Student: What surface does the binder cover on this target, an RCK N-terminal domain-containing protein from the Terrabacteria group?

The target sequence is MRNLTIILGCGRLGSSIANYSSQMGENVVVVDPNKASFEKLNDAFSGITIASDTTDIDELRDAGLDSAKEAVITTGDDNVNLFLAYVCCKIFEILYIYVRFDDPDKGLLIQGLPIKAIYPFQLSLDRFSLLRAGVEK

The starting minibinder is MTPEEELDKKIEKLEKNPEIKRVLEEYSDFIDLMTKKAKALLSKGDSSGKAEKIIKLAQEALELIVKIYEERRKKK

Modelled complex:
Amino acid sequence: MRNLTIILGCGRLGSSIANYSSQMGENVVVVDPNKASFEKLNDAFSGITIASDTTDIDELRDAGLDSAKEAVITTGDDNVNLFLAYVCCKIFEILYIYVRFDDPDKGLLIQGLPIKAIYPFQLSLDRFSLLRAGVEK
Amino acid sequence: MTPEEELDKKIEKLEKNPEIKRVLEEYSDFIDLMTKKAKALLSKGDSSGKAEKIIKLAQEALELIVKIYEERRKKK
């Protein structure tokens, strides 16, 4: 059964998505090399945490990436995230891939691939611009 | 010639053009990570062919980077 969401990177965004996904009843595995990052997961989090290198392909397979339905890539390093997006897409053939990029130019290398990018700083800047201009309340 | 050696030769050939070299520098950390992880798999005796797949992906990424250069050149 490939009904598993793997979250690669447990920073502020990754932990928020992990908590949300667990709340929605998804089977969640969170991978981060820093064990202290898992403190961001709330008490109700019901998934599995794995303290390991997110760029080690054998450890990713052992974490369940070879059978996962969904991968959410949210490390703090755009180059690691681009690497993981390619690996998830082309090596593990994950159906639903979401990737964080702080620099939107990194998204150019996934054009035409079935990968959905999230640009959190661009989204925040866009929102600030609208609020400052008085377009939205 | 190994796929890794083919990739290195491709990068060397592309870097002969200074404008392409500048664009490649924007993605060098990503390409280096790809090759580093492929090398790590080869050192473990990668029987699954994952290292070769990673090297081929790096080659495909280089082709996309060249396309980005061509797009920037047209915007001039």

Tutor: Its second and third helices cover a mostly helical, hydrophobic patch that includes the target's L82, F83, Y86 and L109. Target residues D53, D56, D58 and R61 line one edge, D105 and K106 another. Structures and binding effects alike are computed, not measured, and may be mistaken.

Student: In the first round, would L to A at position 57 count as maturing affinity?

Tutor: No, predicted affinity stays flat, so the starting design remains. The leucine, in the third helix, rests on the target's Y86 and K90. Alanine holds no lasting contact and the binder settles differently, which may compensate.

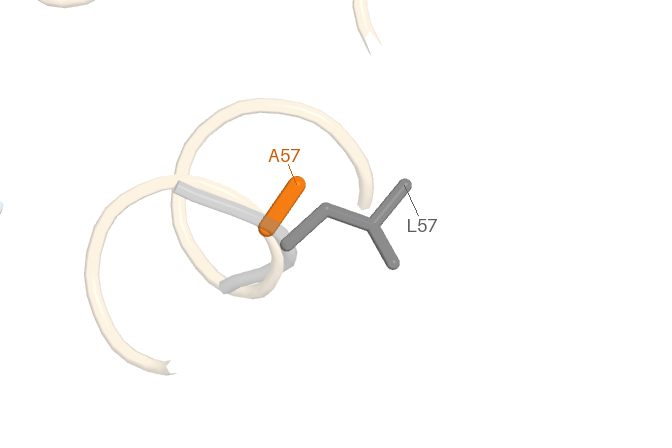
L to A at position 57, with the old binder overlaid on the new pose; old side chains are gray, new ones orange and target residues blue, though none is near enough to draw here. In every panel, a dashed line is a polar contact in that particular model; the description keeps to bonds found in a majority of the models.

Student: How does K to S at position 50 stack up against the best design so far?

Tutor: Ahead in predicted binding, so it is kept. This third-helix lysine lies against the target's I57, but near the positive R61. Serine only grazes R61 and I91, so the gain probably comes from relieving repulsion.

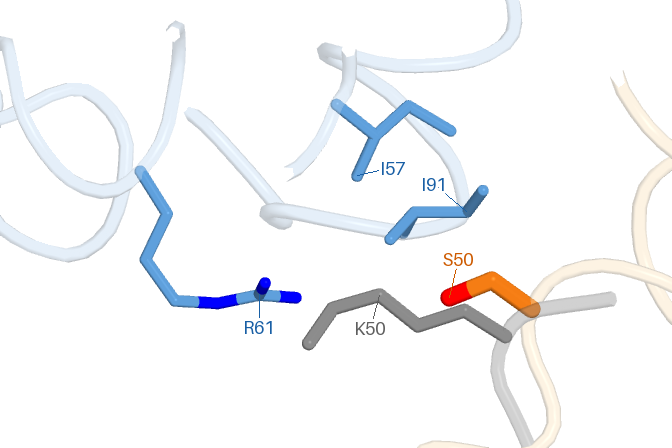
K to S at position 50, with target I57, R61 and I91.

Student: What's the likely effect of S to N at position 48 with L to I at position 64?

Tutor: Likely a loss in binding, so both are dropped. The loop serine brushes the target's R61 and the third-helix leucine meets its L109, while neither replacement keeps a contact. The binder shifts, its M34 leaving target F83 and its I65 leaving L109.

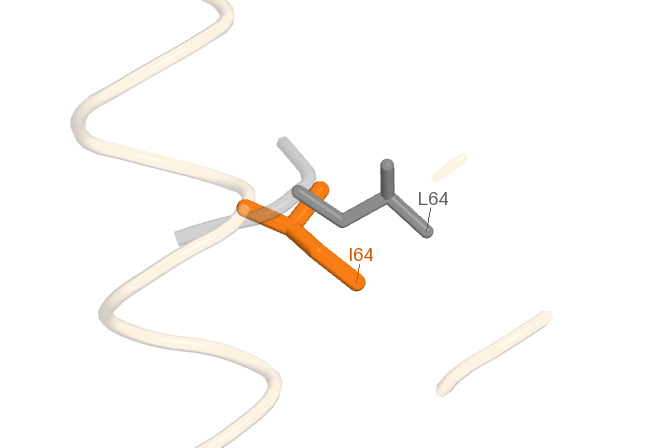
L to I at position 64, with the old binder overlaid on the new pose and no target residue near enough to draw.

Student: Would Y to H at position 27, F to H at position 30 and K to E at position 44 mature affinity?

Tutor: No, predicted affinity erodes sharply, and the binder cannot be placed reliably. Before these second-helix swaps, Y27 covers target K106 and L109, F30 covers N79, L82, F83 and Y86, and K44 pairs with target D58. Histidines are more polar and glutamate would face a like charge, so any of them could contribute.

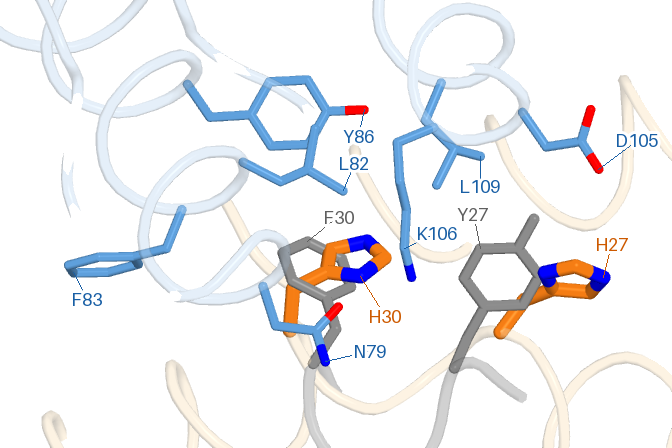
F to H at position 30 and Y to H at position 27, with target N79, L82, F83, Y86, K106 and L109.

Student: How does L to E at position 57 compare?

Tutor: It is predicted to fall behind. As with alanine, contact with the target's Y86 and K90 goes and the pose changes. Since alanine is tolerated, the cost may lie in bringing a charge to a largely hydrophobic surface.

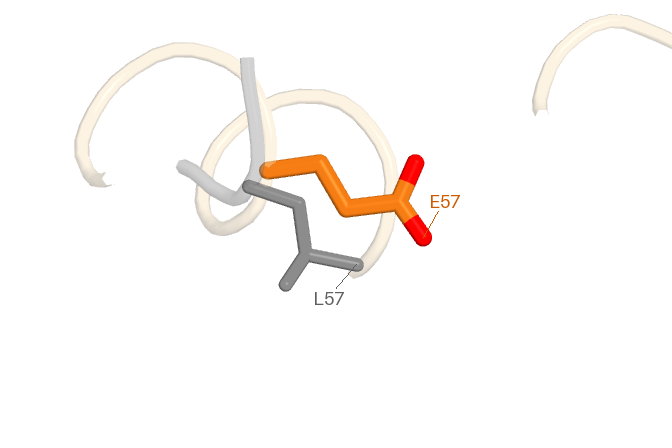
L to E at position 57, with the old binder overlaid on the new pose and no target residue near enough to draw.

Student: What should we expect from F to M at position 30?

Tutor: Likely weaker binding. Methionine keeps the target's N79 and L82 but loses F83 and Y86. That suggests a flat ring suits those aromatic neighbors better than a flexible chain.

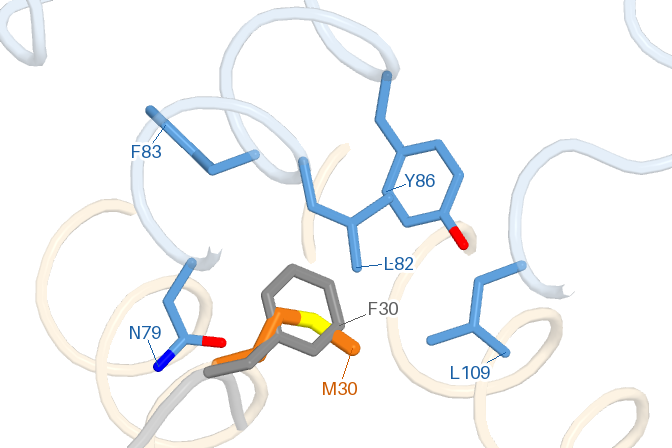
F to M at position 30, with target N79, L82, F83, Y86 and L109.

Student: Is D to H at position 29 with M to W at position 34 affinity-maturing?

Tutor: No, the predicted loss is large. In the second helix, histidine sits more firmly against the target's N79, and tryptophan meets F83 and Y86 as methionine does. But binder F30 loses those two rings, and binder I54 loses target I91. Tryptophan may crowd its neighbors, though it is not tested alone.

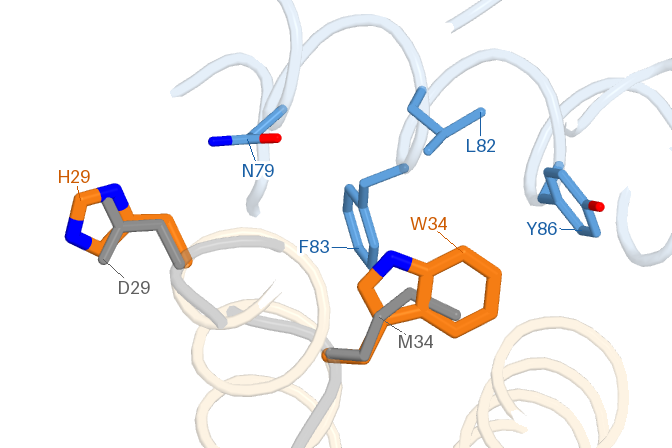
M to W at position 34 and D to H at position 29, with target N79, L82, F83 and Y86.

Student: Where do K to P at position 44, I to S at position 54 and R to Q at position 72 leave us?

Tutor: Far behind in predicted binding. Proline gives up the salt bridge to target D58 and may distort the helix. Serine loses target I57 and I91, and glutamine trades a bridge to D105 for glancing contact. Binder K37 also loses its bridge to target D53, and a new one from binder E26 to target K106 apparently cannot compensate.

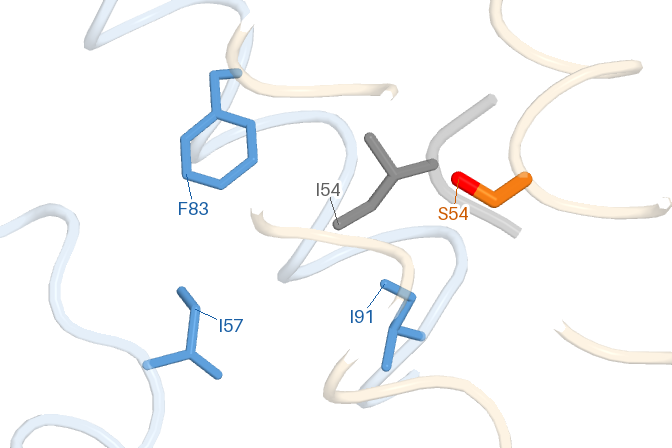
I to S at position 54, with target I57, F83 and I91.

Student: What's the likely effect of I to V at position 54?

Tutor: Likely a loss. This third-helix isoleucine nestles against the target's I57 and I91, whereas valine, one carbon smaller, only skims them and F83. Reach seems to matter here.

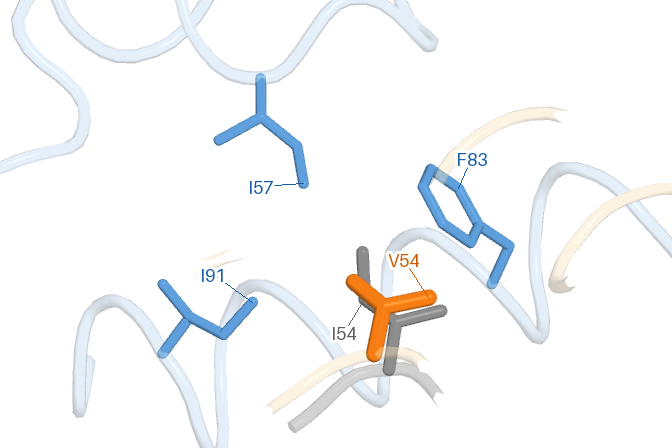
I to V at position 54, with target I57, F83 and I91.

Student: Would F to E at position 30, K to Y at position 37 and R to Y at position 72 mature affinity?

Tutor: No, predicted affinity drops steeply, with no trustworthy placement. Glutamate replaces the ring on the hydrophobic patch, and tyrosines cannot reproduce the salt bridges from binder K37 to target D53 and binder R72 to target D105. Their separate costs are unknown.

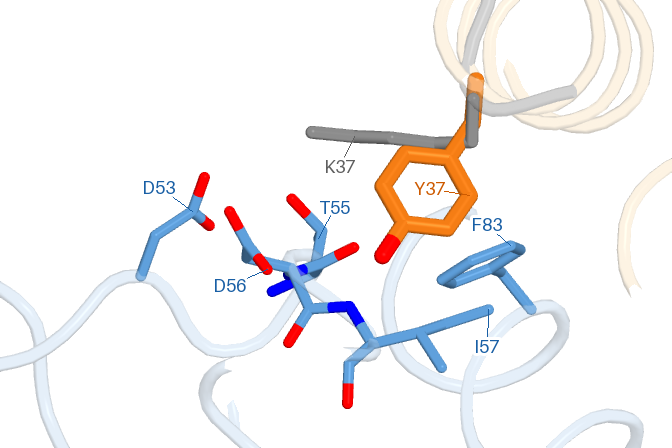
K to Y at position 37, overlaid on the earlier design's pose, with target D53, T55, D56, I57 and F83.

Student: How does E to Q at position 26 with S to D at position 50 stack up?

Tutor: Ahead in the prediction, and both carry forward. Neither residue at position 26 holds a target contact. Aspartate forms a salt bridge with the target's R61 and rests on I91, despite the negative D58 nearby, while binder L64 gains target Q111. Charge pairing fits the earlier lysine result, but the paired swaps prevent assigning credit.

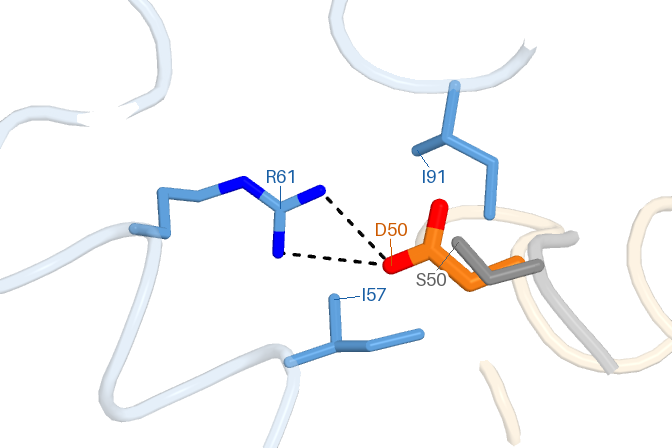
S to D at position 50, with target I57, R61 and I91.

Student: What is I to F at position 68 likely to do?

Tutor: Likely nothing much to binding, so isoleucine stays. It meets the target's L108 from the third helix. The ring reaches L109 too, but binder L64 loses target Q111, perhaps an even trade.

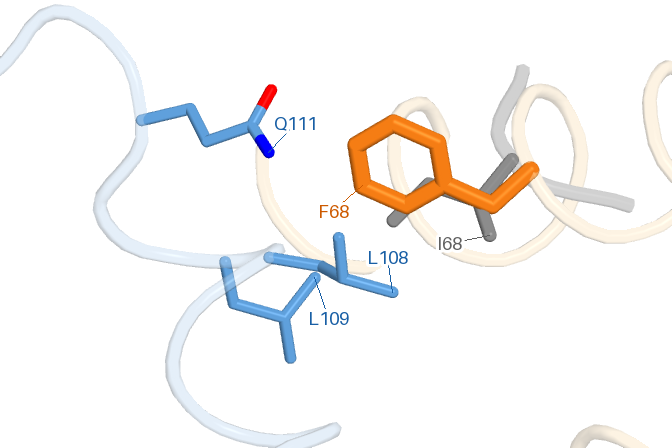
I to F at position 68, with target L108, L109 and Q111.

Student: On the best design so far, do S to N at position 48 and L to I at position 64 mature affinity?

Tutor: No, predicted affinity stays flat, and they are not adopted. Asparagine now leans on the target's R61, while isoleucine keeps L109 but loses Q111. The same pair fares worse earlier, so its effect seems to depend on the surrounding sequence.

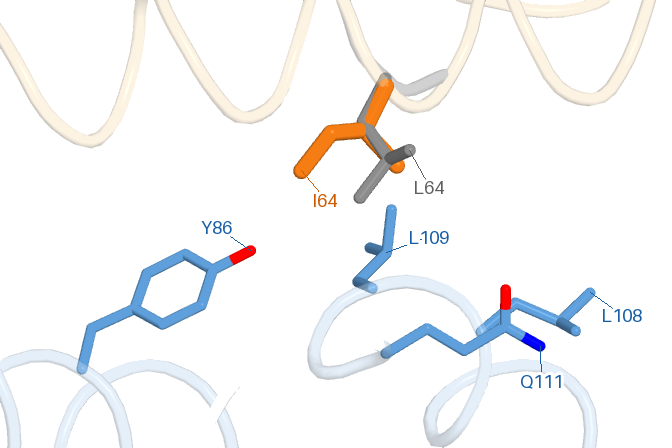
L to I at position 64, with target Y86, L108, L109 and Q111.

Student: How does L to Y at position 24, with S to N at position 48 and L to I at position 64, compare?

Tutor: Ahead in predicted binding, so all three are kept. Binder Y27 gains a hydrogen bond to the backbone of target D105, and binder F30 reaches L109, although some contact with target F83 and I91 is lost. Only the tyrosine differs from the previous round, yet like the leucine it makes no stable target contact. It may act indirectly, by adjusting the second helix.

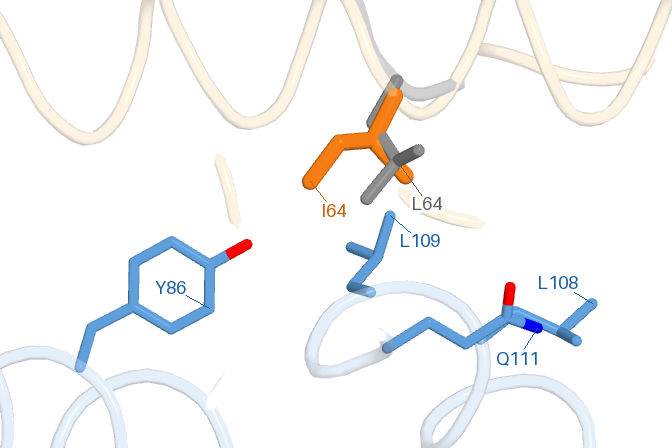
L to I at position 64, with target Y86, L108, L109 and Q111.

Student: What's the likely effect of K to H at position 44?

Tutor: Likely no real change in binding, and lysine stays. Its salt bridges to the target's D56 and D58 vanish with histidine. Perhaps they are worth little because water competes for them at this edge.

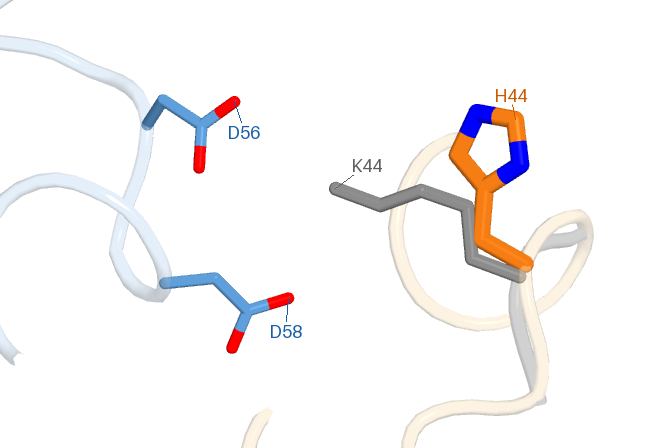
K to H at position 44, with target D56 and D58.

Student: Would F to S at position 30, K to R at position 37 and I to T at position 54 mature affinity?

Tutor: No, predicted affinity erodes. Serine hydrogen-bonds to the target's N79 but abandons F83, Y86 and L109. Arginine keeps the bridge to target D53 without the hydrogen bond to T55, and threonine only brushes target I57 and F83. Binder M34 and L57 gain contacts, apparently not enough to compensate.

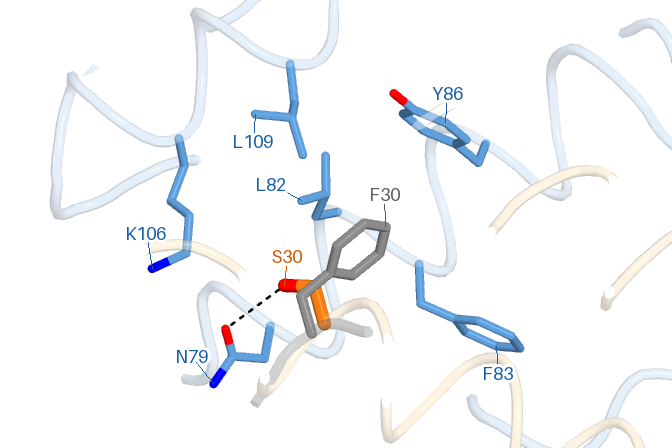
F to S at position 30, with target N79, L82, F83, Y86, K106 and L109.

Student: How do Q to R at position 26, F to Y at position 30 and I to F at position 68 stack up?

Tutor: Far behind in predicted binding. Arginine gains a bridge to target D105, tyrosine keeps the old ring's partners, and phenylalanine still meets L108. Binder A61 moves from target Y86 to L109. These contacts don't explain so large a drop, though burying tyrosine's hydroxyl might contribute.

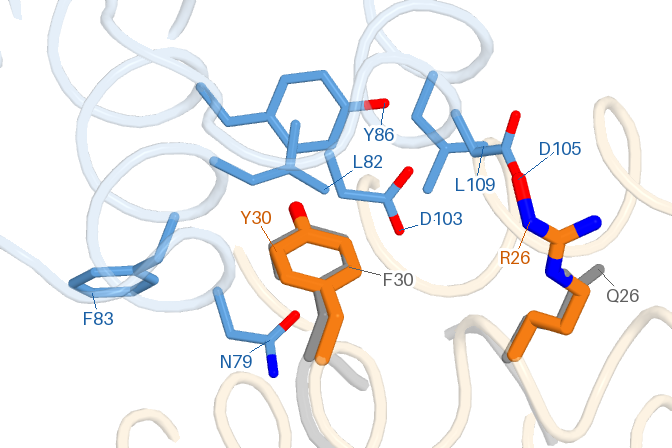
F to Y at position 30 and Q to R at position 26, with target N79, L82, F83, Y86, D103, D105 and L109.

Student: Which design is best overall?

Tutor: The one carrying Y24, Q26, N48, D50 and I64, which has a confidently modelled interface and is predicted to bind far better than the start.

Its sequence is MTPEEELDKKIEKLEKNPEIKRVYEQYSDFIDLMTKKAKALLSKGDSNGDAEKIIKLAQEALEIIVKIYEERRKKK

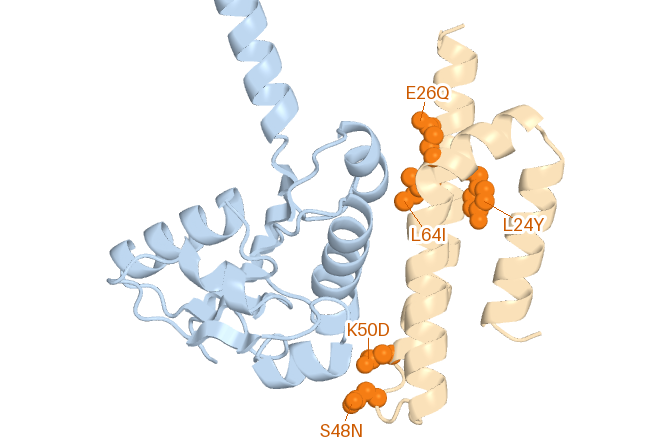
The final complex, with the target pale blue, the binder pale orange and side chains that differ from the start as orange spheres.

Student: So what does this target want from a binder?

Tutor: The predictions favor phenylalanine at binder position 30, against the target's L82, F83 and Y86, and isoleucine at 54, against its I57. Binder Y27, L33, I64 and I68 extend the hydrophobic cover, while K37 and R72 pair with target D53 and D105, though none of these is shown to be essential alone. Near target R61, position 50 does better with serine or aspartate than lysine. Tyrosine at 24 is favored alongside N48 and I64, and positions 44 and 68 tolerate some change.

The predictions argue against replacing the ring at 30, shortening the side chain at 54 or putting glutamate at 57, and more tentatively against extra bulk at 34.